# Reading an antibody interface with a DUF4926 protein

The target was a DUF4926 domain-containing protein from Methylobacteriaceae, possibly a single domain of it. Its binding site combined strand residues with loops bearing a tryptophan and several charged side chains.

Target sequence: MPGLFGTVSLRSDHTAWDGERVPAGASGTVVEILKDGEAYVVDIAEPFDTVATVRATELDVVVDNG

The binder was an antibody Fv, with heavy (HC) and light (LC) variable domains, each numbered sequentially.

Starting sequences: VH: EVQLVESGGGLVQPGGSLRLSCAASGFTLSKNNTHWVRQAPGKGLEWVSAIAKVRSKIYYADSVKGRFTISRDNSKNTLYLQMNSLRAEDTAVYYCARQDLPLSRDDGYKEVWGQGTLVTVSS VL: DIQMTQSPSSLSASVGDRVTITCQASQDIEDLLNWYQQKPGKAPKLLIYDADTLDTGVPSRFSGSGSGTDFTFTISSLQPEDIATYYCQQTLVMRLTFGQGTKVEIK

The predicted pose of the binder on its target:
């Protein structure tokens, strides 16, 4: 379960807030945790800048301690 | 307790400009997705624009792009719609609203609408 | 944009009647659809969100169903205070779109 500002990637394609399709493997930062961790608002940076709301079951936690 | 109040409507000639205001009380505008929605007399609801809680991203309907500008003054907790190059078809009651997308809603989320302000574009 | 088509555009029914309104989306929107009630001179009021979930305080005579592209709104027993125009709205994307509305009147 990612925390706030954690890095995540999408397991599947999603429709972003602006209506664009975001492919599986897209990655970004958790900026909001919703419904006790059932969903997350993700500020996506790759492959392009957008925002999506994603169910917890559709996220992978990307651990990069650098 | 939670309120949105629109103001700034009025009569304006085609080609003119008008700025609408939407004052929020009981919640912080910048932490919510907020929208302008309009309704022409006797017609249905038409979404106009939104400013998002994430990076203040801005969205417009195609019918208003390049003519209307949404903005927010966080110190006044007020949402604005600057309308330029007004046309007769922009005549409508303009509502502001707080509304998040599905799954973006917290438990206990409450959708909020103002009572609207009338804009009439007529020669 | 995602087009929302409501049917019928108006209807007239008696108190106690079952009223049904349909809404069709131009593409799959999952269950991401709201229903609103609007009385003359008032802002829209949310009744149902996510196709079938009643908003807090909404009477149980209102219900919704559907997913994908086809959605139904039902008033199980029409009351005088239900005279209004009803709108569906897709909520899949930020560019929200509404159906054209259904005006409900009492005979």

All structures and binding changes were computed, not measured in the lab. At the start, HC N33, A52, K53, V54, Y59 and L101 surrounded target W17, while LC M94 hydrogen-bonded to its backbone. HC K53 and R55 formed salt bridges with target E32 and D43, respectively. Each design was built on, and compared with, the best one so far, called the parent.

## 1. LC R95L

The takeaway for LC R95L was that predicted binding held steady. In CDR-L3, arginine and leucine alike only grazed target D18, suggesting that the positive charge contributed little. The parent was kept.

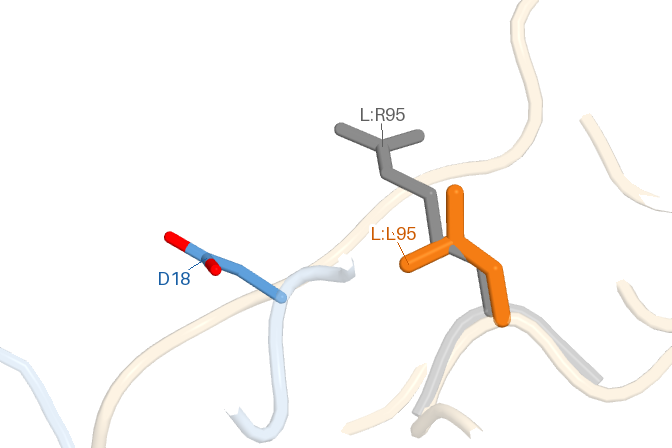
LC R95L near target D18, with the old side chain gray, the new one orange and target residues blue. These views use one predicted model apiece and draw its polar contacts as dashes; the text follows the consensus of the predictions, so the two can differ.

## 2. HC K53N/L103A/D106E

With HC K53N/L103A/D106E, the modelled hold on the target loosened. In CDR-H2, HC N53 hydrogen-bonded to target E32, giving up lysine's salt bridge there and its packing on target W17. In CDR-H3, HC A103 still touched target T53 but no longer R55. These losses may have outweighed any relief from HC E106 no longer crowding the like-charged target E32.

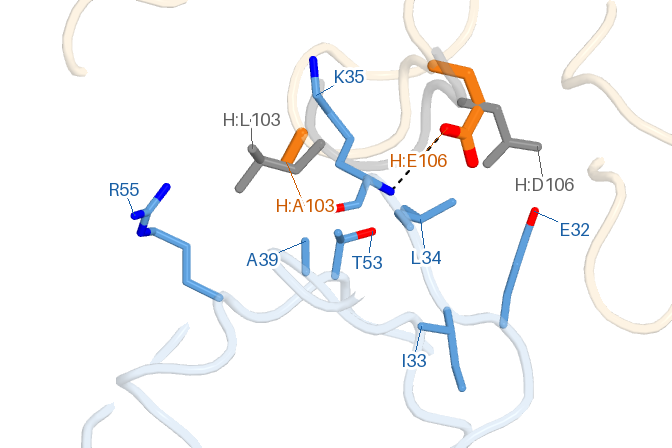
HC L103A/D106E near target E32, L34, K35, T53 and R55.

## 3. HC P102T/R105E/D106Q

HC P102T/R105E/D106Q was predicted to roughly preserve affinity. Within CDR-H3, HC T102 gained contact with target T53, E105 lost arginine's glancing contacts, and Q106 removed a negative charge near target E32. HC R55 reached target D49, but HC L103 left target R55. The changes may have offset one another, and the parent stayed.

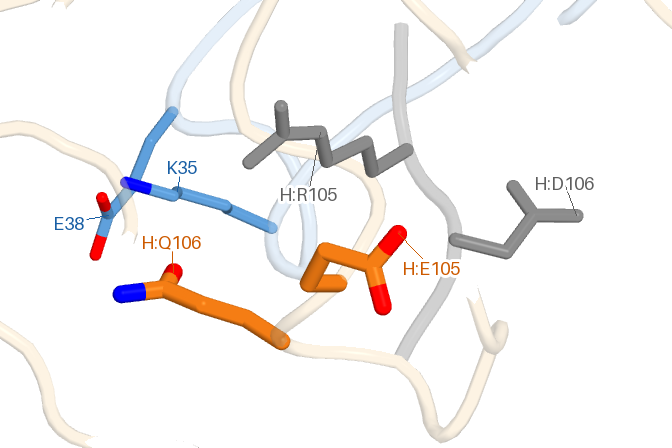
HC D106Q/R105E near target K35 and E38, with the old binder laid onto the new pose.

## 4. HC N33K/L103F

For HC N33K/L103F, predicted binding deteriorated. The larger HC F103 added target L34 and A39 to leucine's contacts, but HC K33 in CDR-H1 lost asparagine's packing on target W17. Extra hydrophobic contact was not enough to improve this pair.

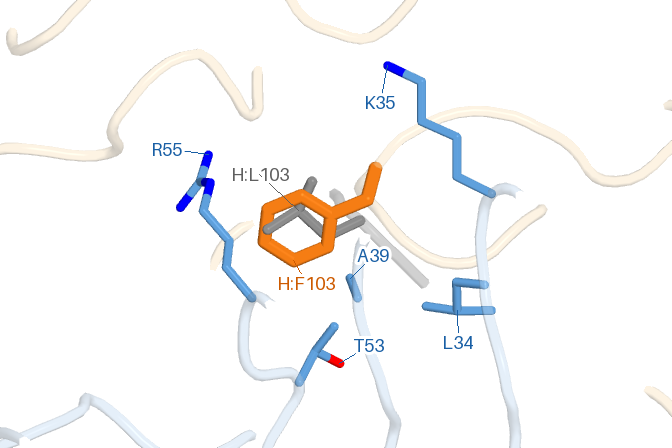
HC L103F among target L34, K35, A39, T53 and R55.

## 5. HC N33D and LC R95G

With HC N33D and LC R95G, the computed grip weakened. HC D33 lost target W17 and LC G95 lost a light touch on target D18, although HC V54 gained target V41. Both charged replacements of HC N33 had now lost the tryptophan, suggesting that a neutral residue suited this spot, though neither was tested alone.

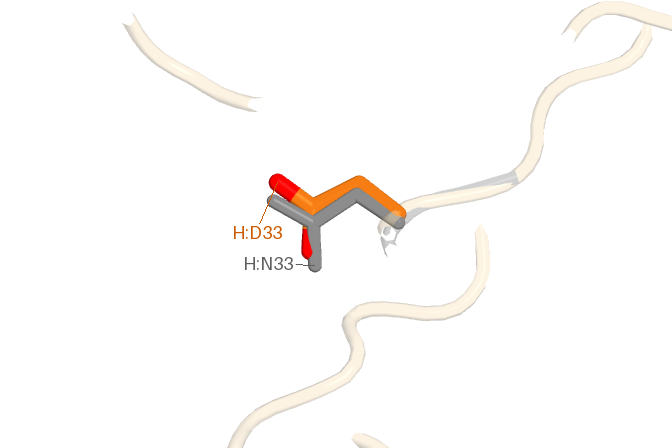
HC N33D, with the old binder laid onto the new pose and no target residue close enough to draw.

## 6. HC K53M/L101I

HC K53M/L101I was classed as affinity-preserving in the prediction. HC M53 lay against target W17 and E32 without a salt bridge. In CDR-H3, HC I101 kept target W17 and added L34 and T53, while HC D106 no longer sat near target E32. These changes perhaps compensated for the missing charge pair. The parent was retained.

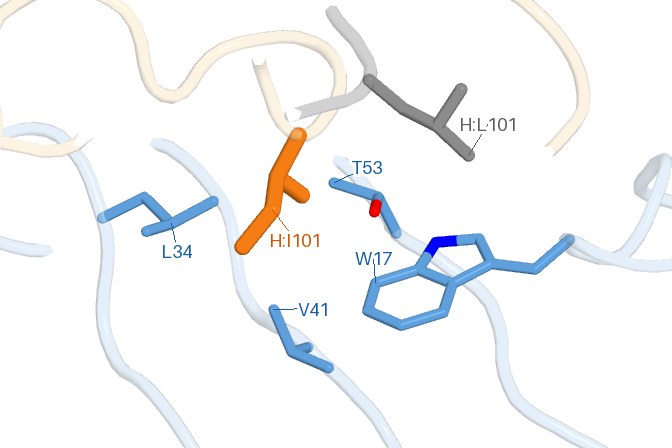
HC L101I beside target W17, L34, V41 and T53.

## 7. LC E30Y/L92Y

The result for LC E30Y/L92Y was a large improvement in predicted binding. In CDR-L1, glutamate had made no steady contact, whereas LC Y30 hydrogen-bonded to target H14 and rested on target V54 and R55. In CDR-L3, LC Y92 traded leucine's contact with target T15 for packing and a backbone hydrogen bond at target T53.

The pose shifted too. LC Q27 hydrogen-bonded to target T15, and LC D31 paired with target K35, albeit near the like-charged target E38. Tyrosine offers both a broad ring and a polar tip, which plausibly suited this mixed surface, but neither replacement could be credited alone. This design became the parent.

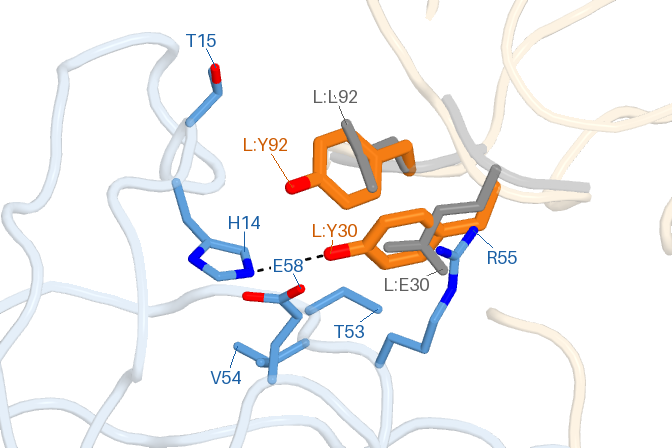
LC E30Y/L92Y near target H14, T15, T53, V54 and R55, with the old binder laid onto the new pose.

## 8. HC Y59K/S104Y and LC D31Q

With HC Y59K/S104Y and LC D31Q, the predicted hold loosened sharply. In the parent, HC Y59 of CDR-H2 covered target W17 and D18, HC S104 of CDR-H3 brushed target K35 and D36, and LC D31 paired with target K35. The variant could not be placed reliably, so its contacts offered no explanation.

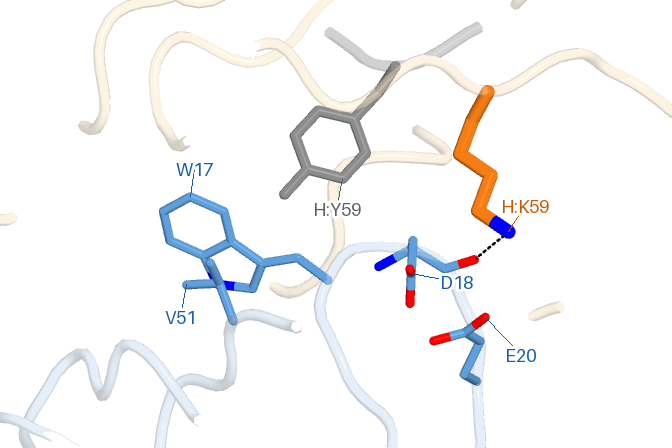
HC Y59K with target W17, D18, E20 and V51.

## 9. HC S104G and LC V93F

The combination of HC S104G and LC V93F was predicted to lower affinity greatly. HC G104, like serine, hardly met the target. In CDR-L3, LC F93 spread from target W17 onto T15 and G19, but LC Y30 and Y92 both lost their hydrogen bonds. The bulky ring may have displaced its neighbours, or glycine may have loosened CDR-H3.

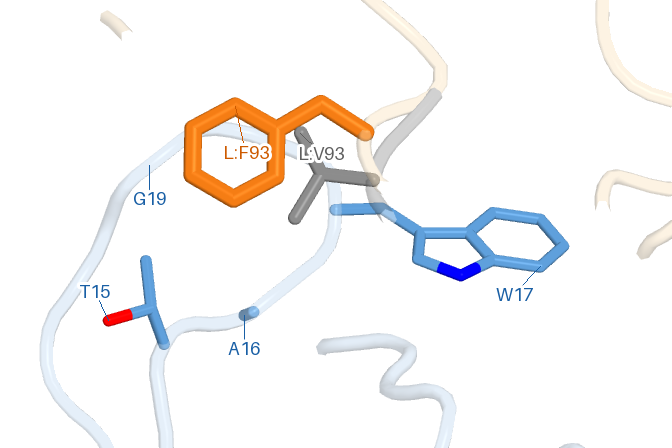
LC V93F against target T15, A16, W17 and G19.

## 10. LC D31N

For LC D31N, predicted binding declined. Asparagine, similar in size but neutral, lost the salt bridge to target K35 and only skimmed target R55. LC Y30 also left target V54. This single replacement suggested that attraction to the lysine was worth more than the repulsion from target E38 cost.

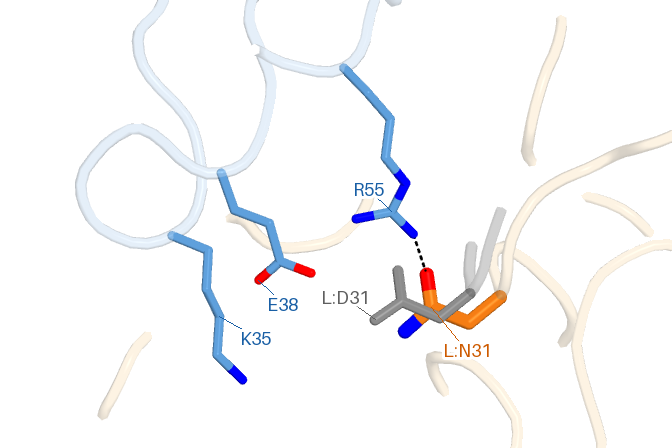
LC D31N near target K35, E38 and R55.

## 11. HC Y59F/S104D and LC D28L

With HC Y59F/S104D and LC D28L, the modelled hold became much weaker. HC F59 kept target W17 and D18, while HC D104 and LC L28, in CDR-L1, lost only marginal contacts. Elsewhere, HC V54 left target V51, and LC Y30 left target H14 and V54. The local changes did not readily explain so large a drop.

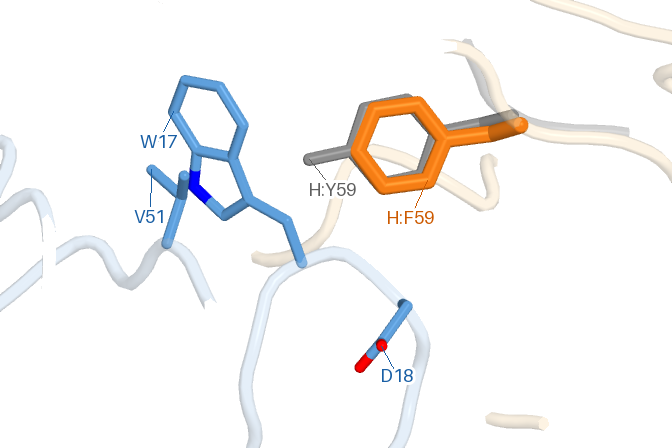
HC Y59F beside target W17, D18 and V51.

## 12. HC P102F and LC D31E

HC P102F with LC D31E was rated affinity-lowering in the model. Where proline had scarcely reached the target, HC F102 contacted target W17, E32, L34 and V41. LC E31 remained near target E38 but lost the bridge to K35, and LC Y30 lost its bond to target H14. Aspartate's shorter reach may have mattered as well as its charge.

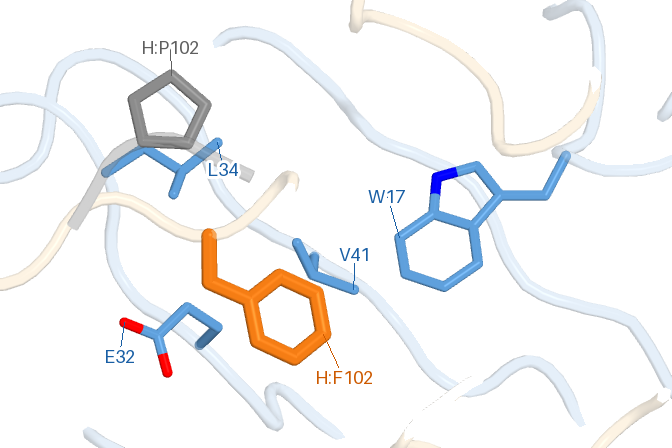
HC P102F among target W17, E32, L34 and V41, with the old binder laid onto the new pose.

## 13. HC Y59K and LC L32D/Y92F

The takeaway for HC Y59K and LC L32D/Y92F was a steep fall in predicted binding. HC K59 gained a salt bridge to target D18 but lost W17. LC F92 lost tyrosine's contacts with target T53, and LC D32 in CDR-L1 made no steady contact where leucine had made faint ones. The pose shifted, and LC Y30 left target H14 and V54. No single replacement could be blamed.

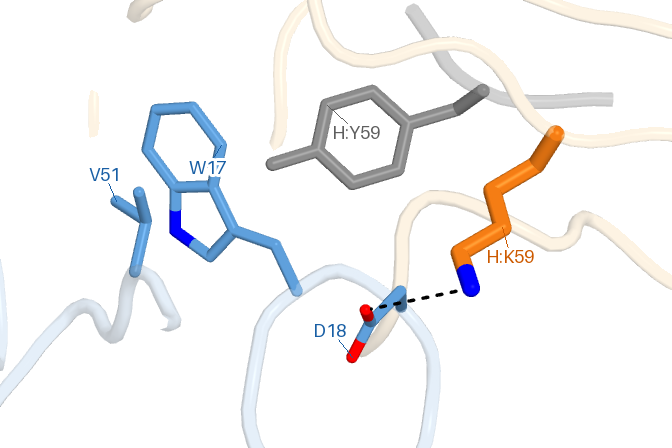
HC Y59K near target W17, D18 and V51.

## 14. LC V93T

With LC V93T, the predicted hold tightened. Threonine, shaped like valine but carrying a hydroxyl, kept the contact with target W17, while LC Y92 lost its backbone hydrogen bond to target T53. The contacts did not explain the gain, though a small polar group may have suited this edge of the site. This design became the parent.

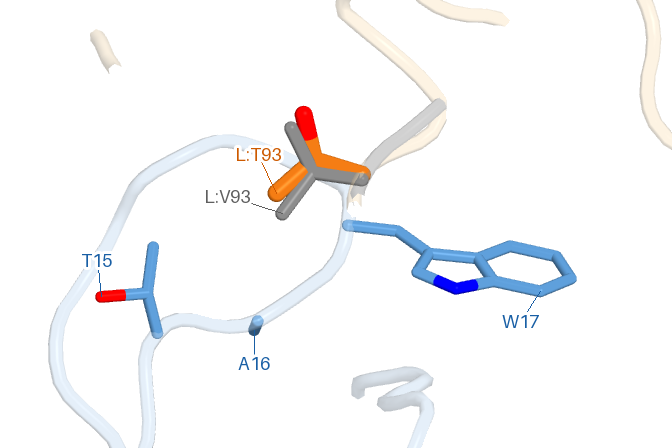
LC V93T beside target T15, A16 and W17.

## 15. HC Y59Q

HC Y59Q was predicted to be strongly affinity-lowering. Glutamine kept target D18 but lost W17. HC V54, K57 and L103 also lost target V31, V51 and E32, respectively. Tyrosine's contact with the tryptophan probably supported the wider interface. Whether any aromatic ring would do remained open, since phenylalanine had appeared only in a much poorer combination.

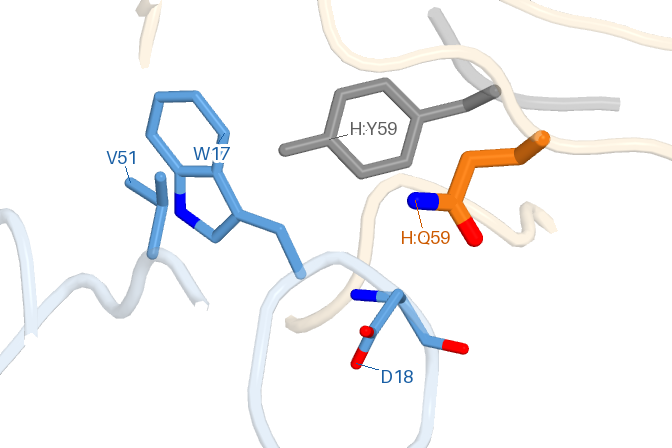
HC Y59Q near target W17, D18 and V51.

## 16. HC G108A and LC L32D/D55A

For HC G108A and LC L32D/D55A, predicted binding improved. Leucine had only brushed target T53, but LC D32 formed salt bridges with target K35 and R55. LC D31 also gained target R55, and HC L101 gained target W17. HC position 108 in CDR-H3 and LC position 55 in CDR-L2 had no steady target contact before or after.

Charge pairing was the likeliest explanation, though it was not isolated. LC L32D had made no such bridges in design 13, so its effect probably depended on the pose. All three replacements were kept.

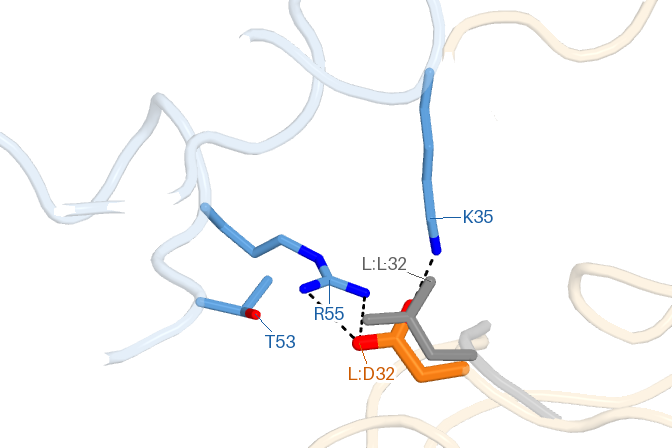
LC L32D near target K35, T53 and R55.

## What the target asked of a binder

Design 16 was the best overall, with a confidently modelled interface and far better predicted binding than the start. It carried HC G108A and LC E30Y/L32D/D55A/L92Y/V93T.

Final sequences: VH: EVQLVESGGGLVQPGGSLRLSCAASGFTLSKNNTHWVRQAPGKGLEWVSAIAKVRSKIYYADSVKGRFTISRDNSKNTLYLQMNSLRAEDTAVYYCARQDLPLSRDDAYKEVWGQGTLVTVSS VL: DIQMTQSPSSLSASVGDRVTITCQASQDIYDDLNWYQQKPGKAPKLLIYDADTLATGVPSRFSGSGSGTDFTFTISSLQPEDIATYYCQQTYTMRLTFGQGTKVEIK

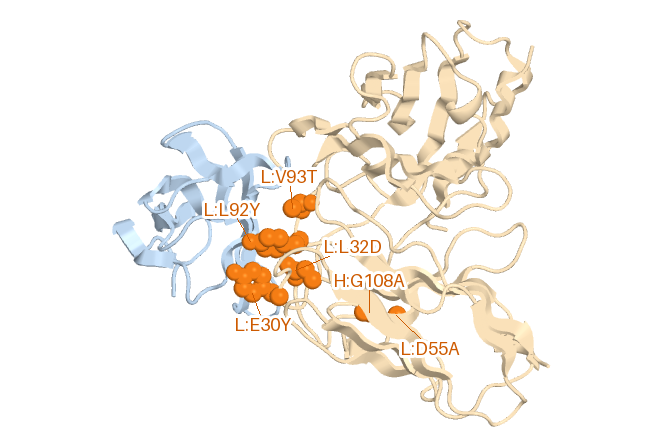
The final complex, with the target pale blue, the binder pale orange and side chains that differ from the start as orange spheres.

The predictions favored enclosing target W17 with tyrosine at HC 59, nonpolar side chains at HC A52, V54 and L101, threonine at LC 93, and both packing and backbone pairing from LC M94. Tyrosines at LC 30 and 92, favored as a pair, finished against target R55 and T53.

The favored design also matched charges. Basic HC K53, R55 and K57 met acidic target E32, D43 and D49, while aspartates at LC 31, 32 and 50 gathered around target K35, the first two also reaching target R55. HC P102 and L103 added backbone hydrogen bonds to the target's K35–D36 loop.

The predictions argued most directly against glutamine at HC 59 and asparagine at LC 31. Less certainly, because they came in combinations, they disfavored charge at HC 33, glutamate at LC 31, and phenylalanine at HC 102, HC 103 or LC 93, where added contacts accompanied weaker predicted binding.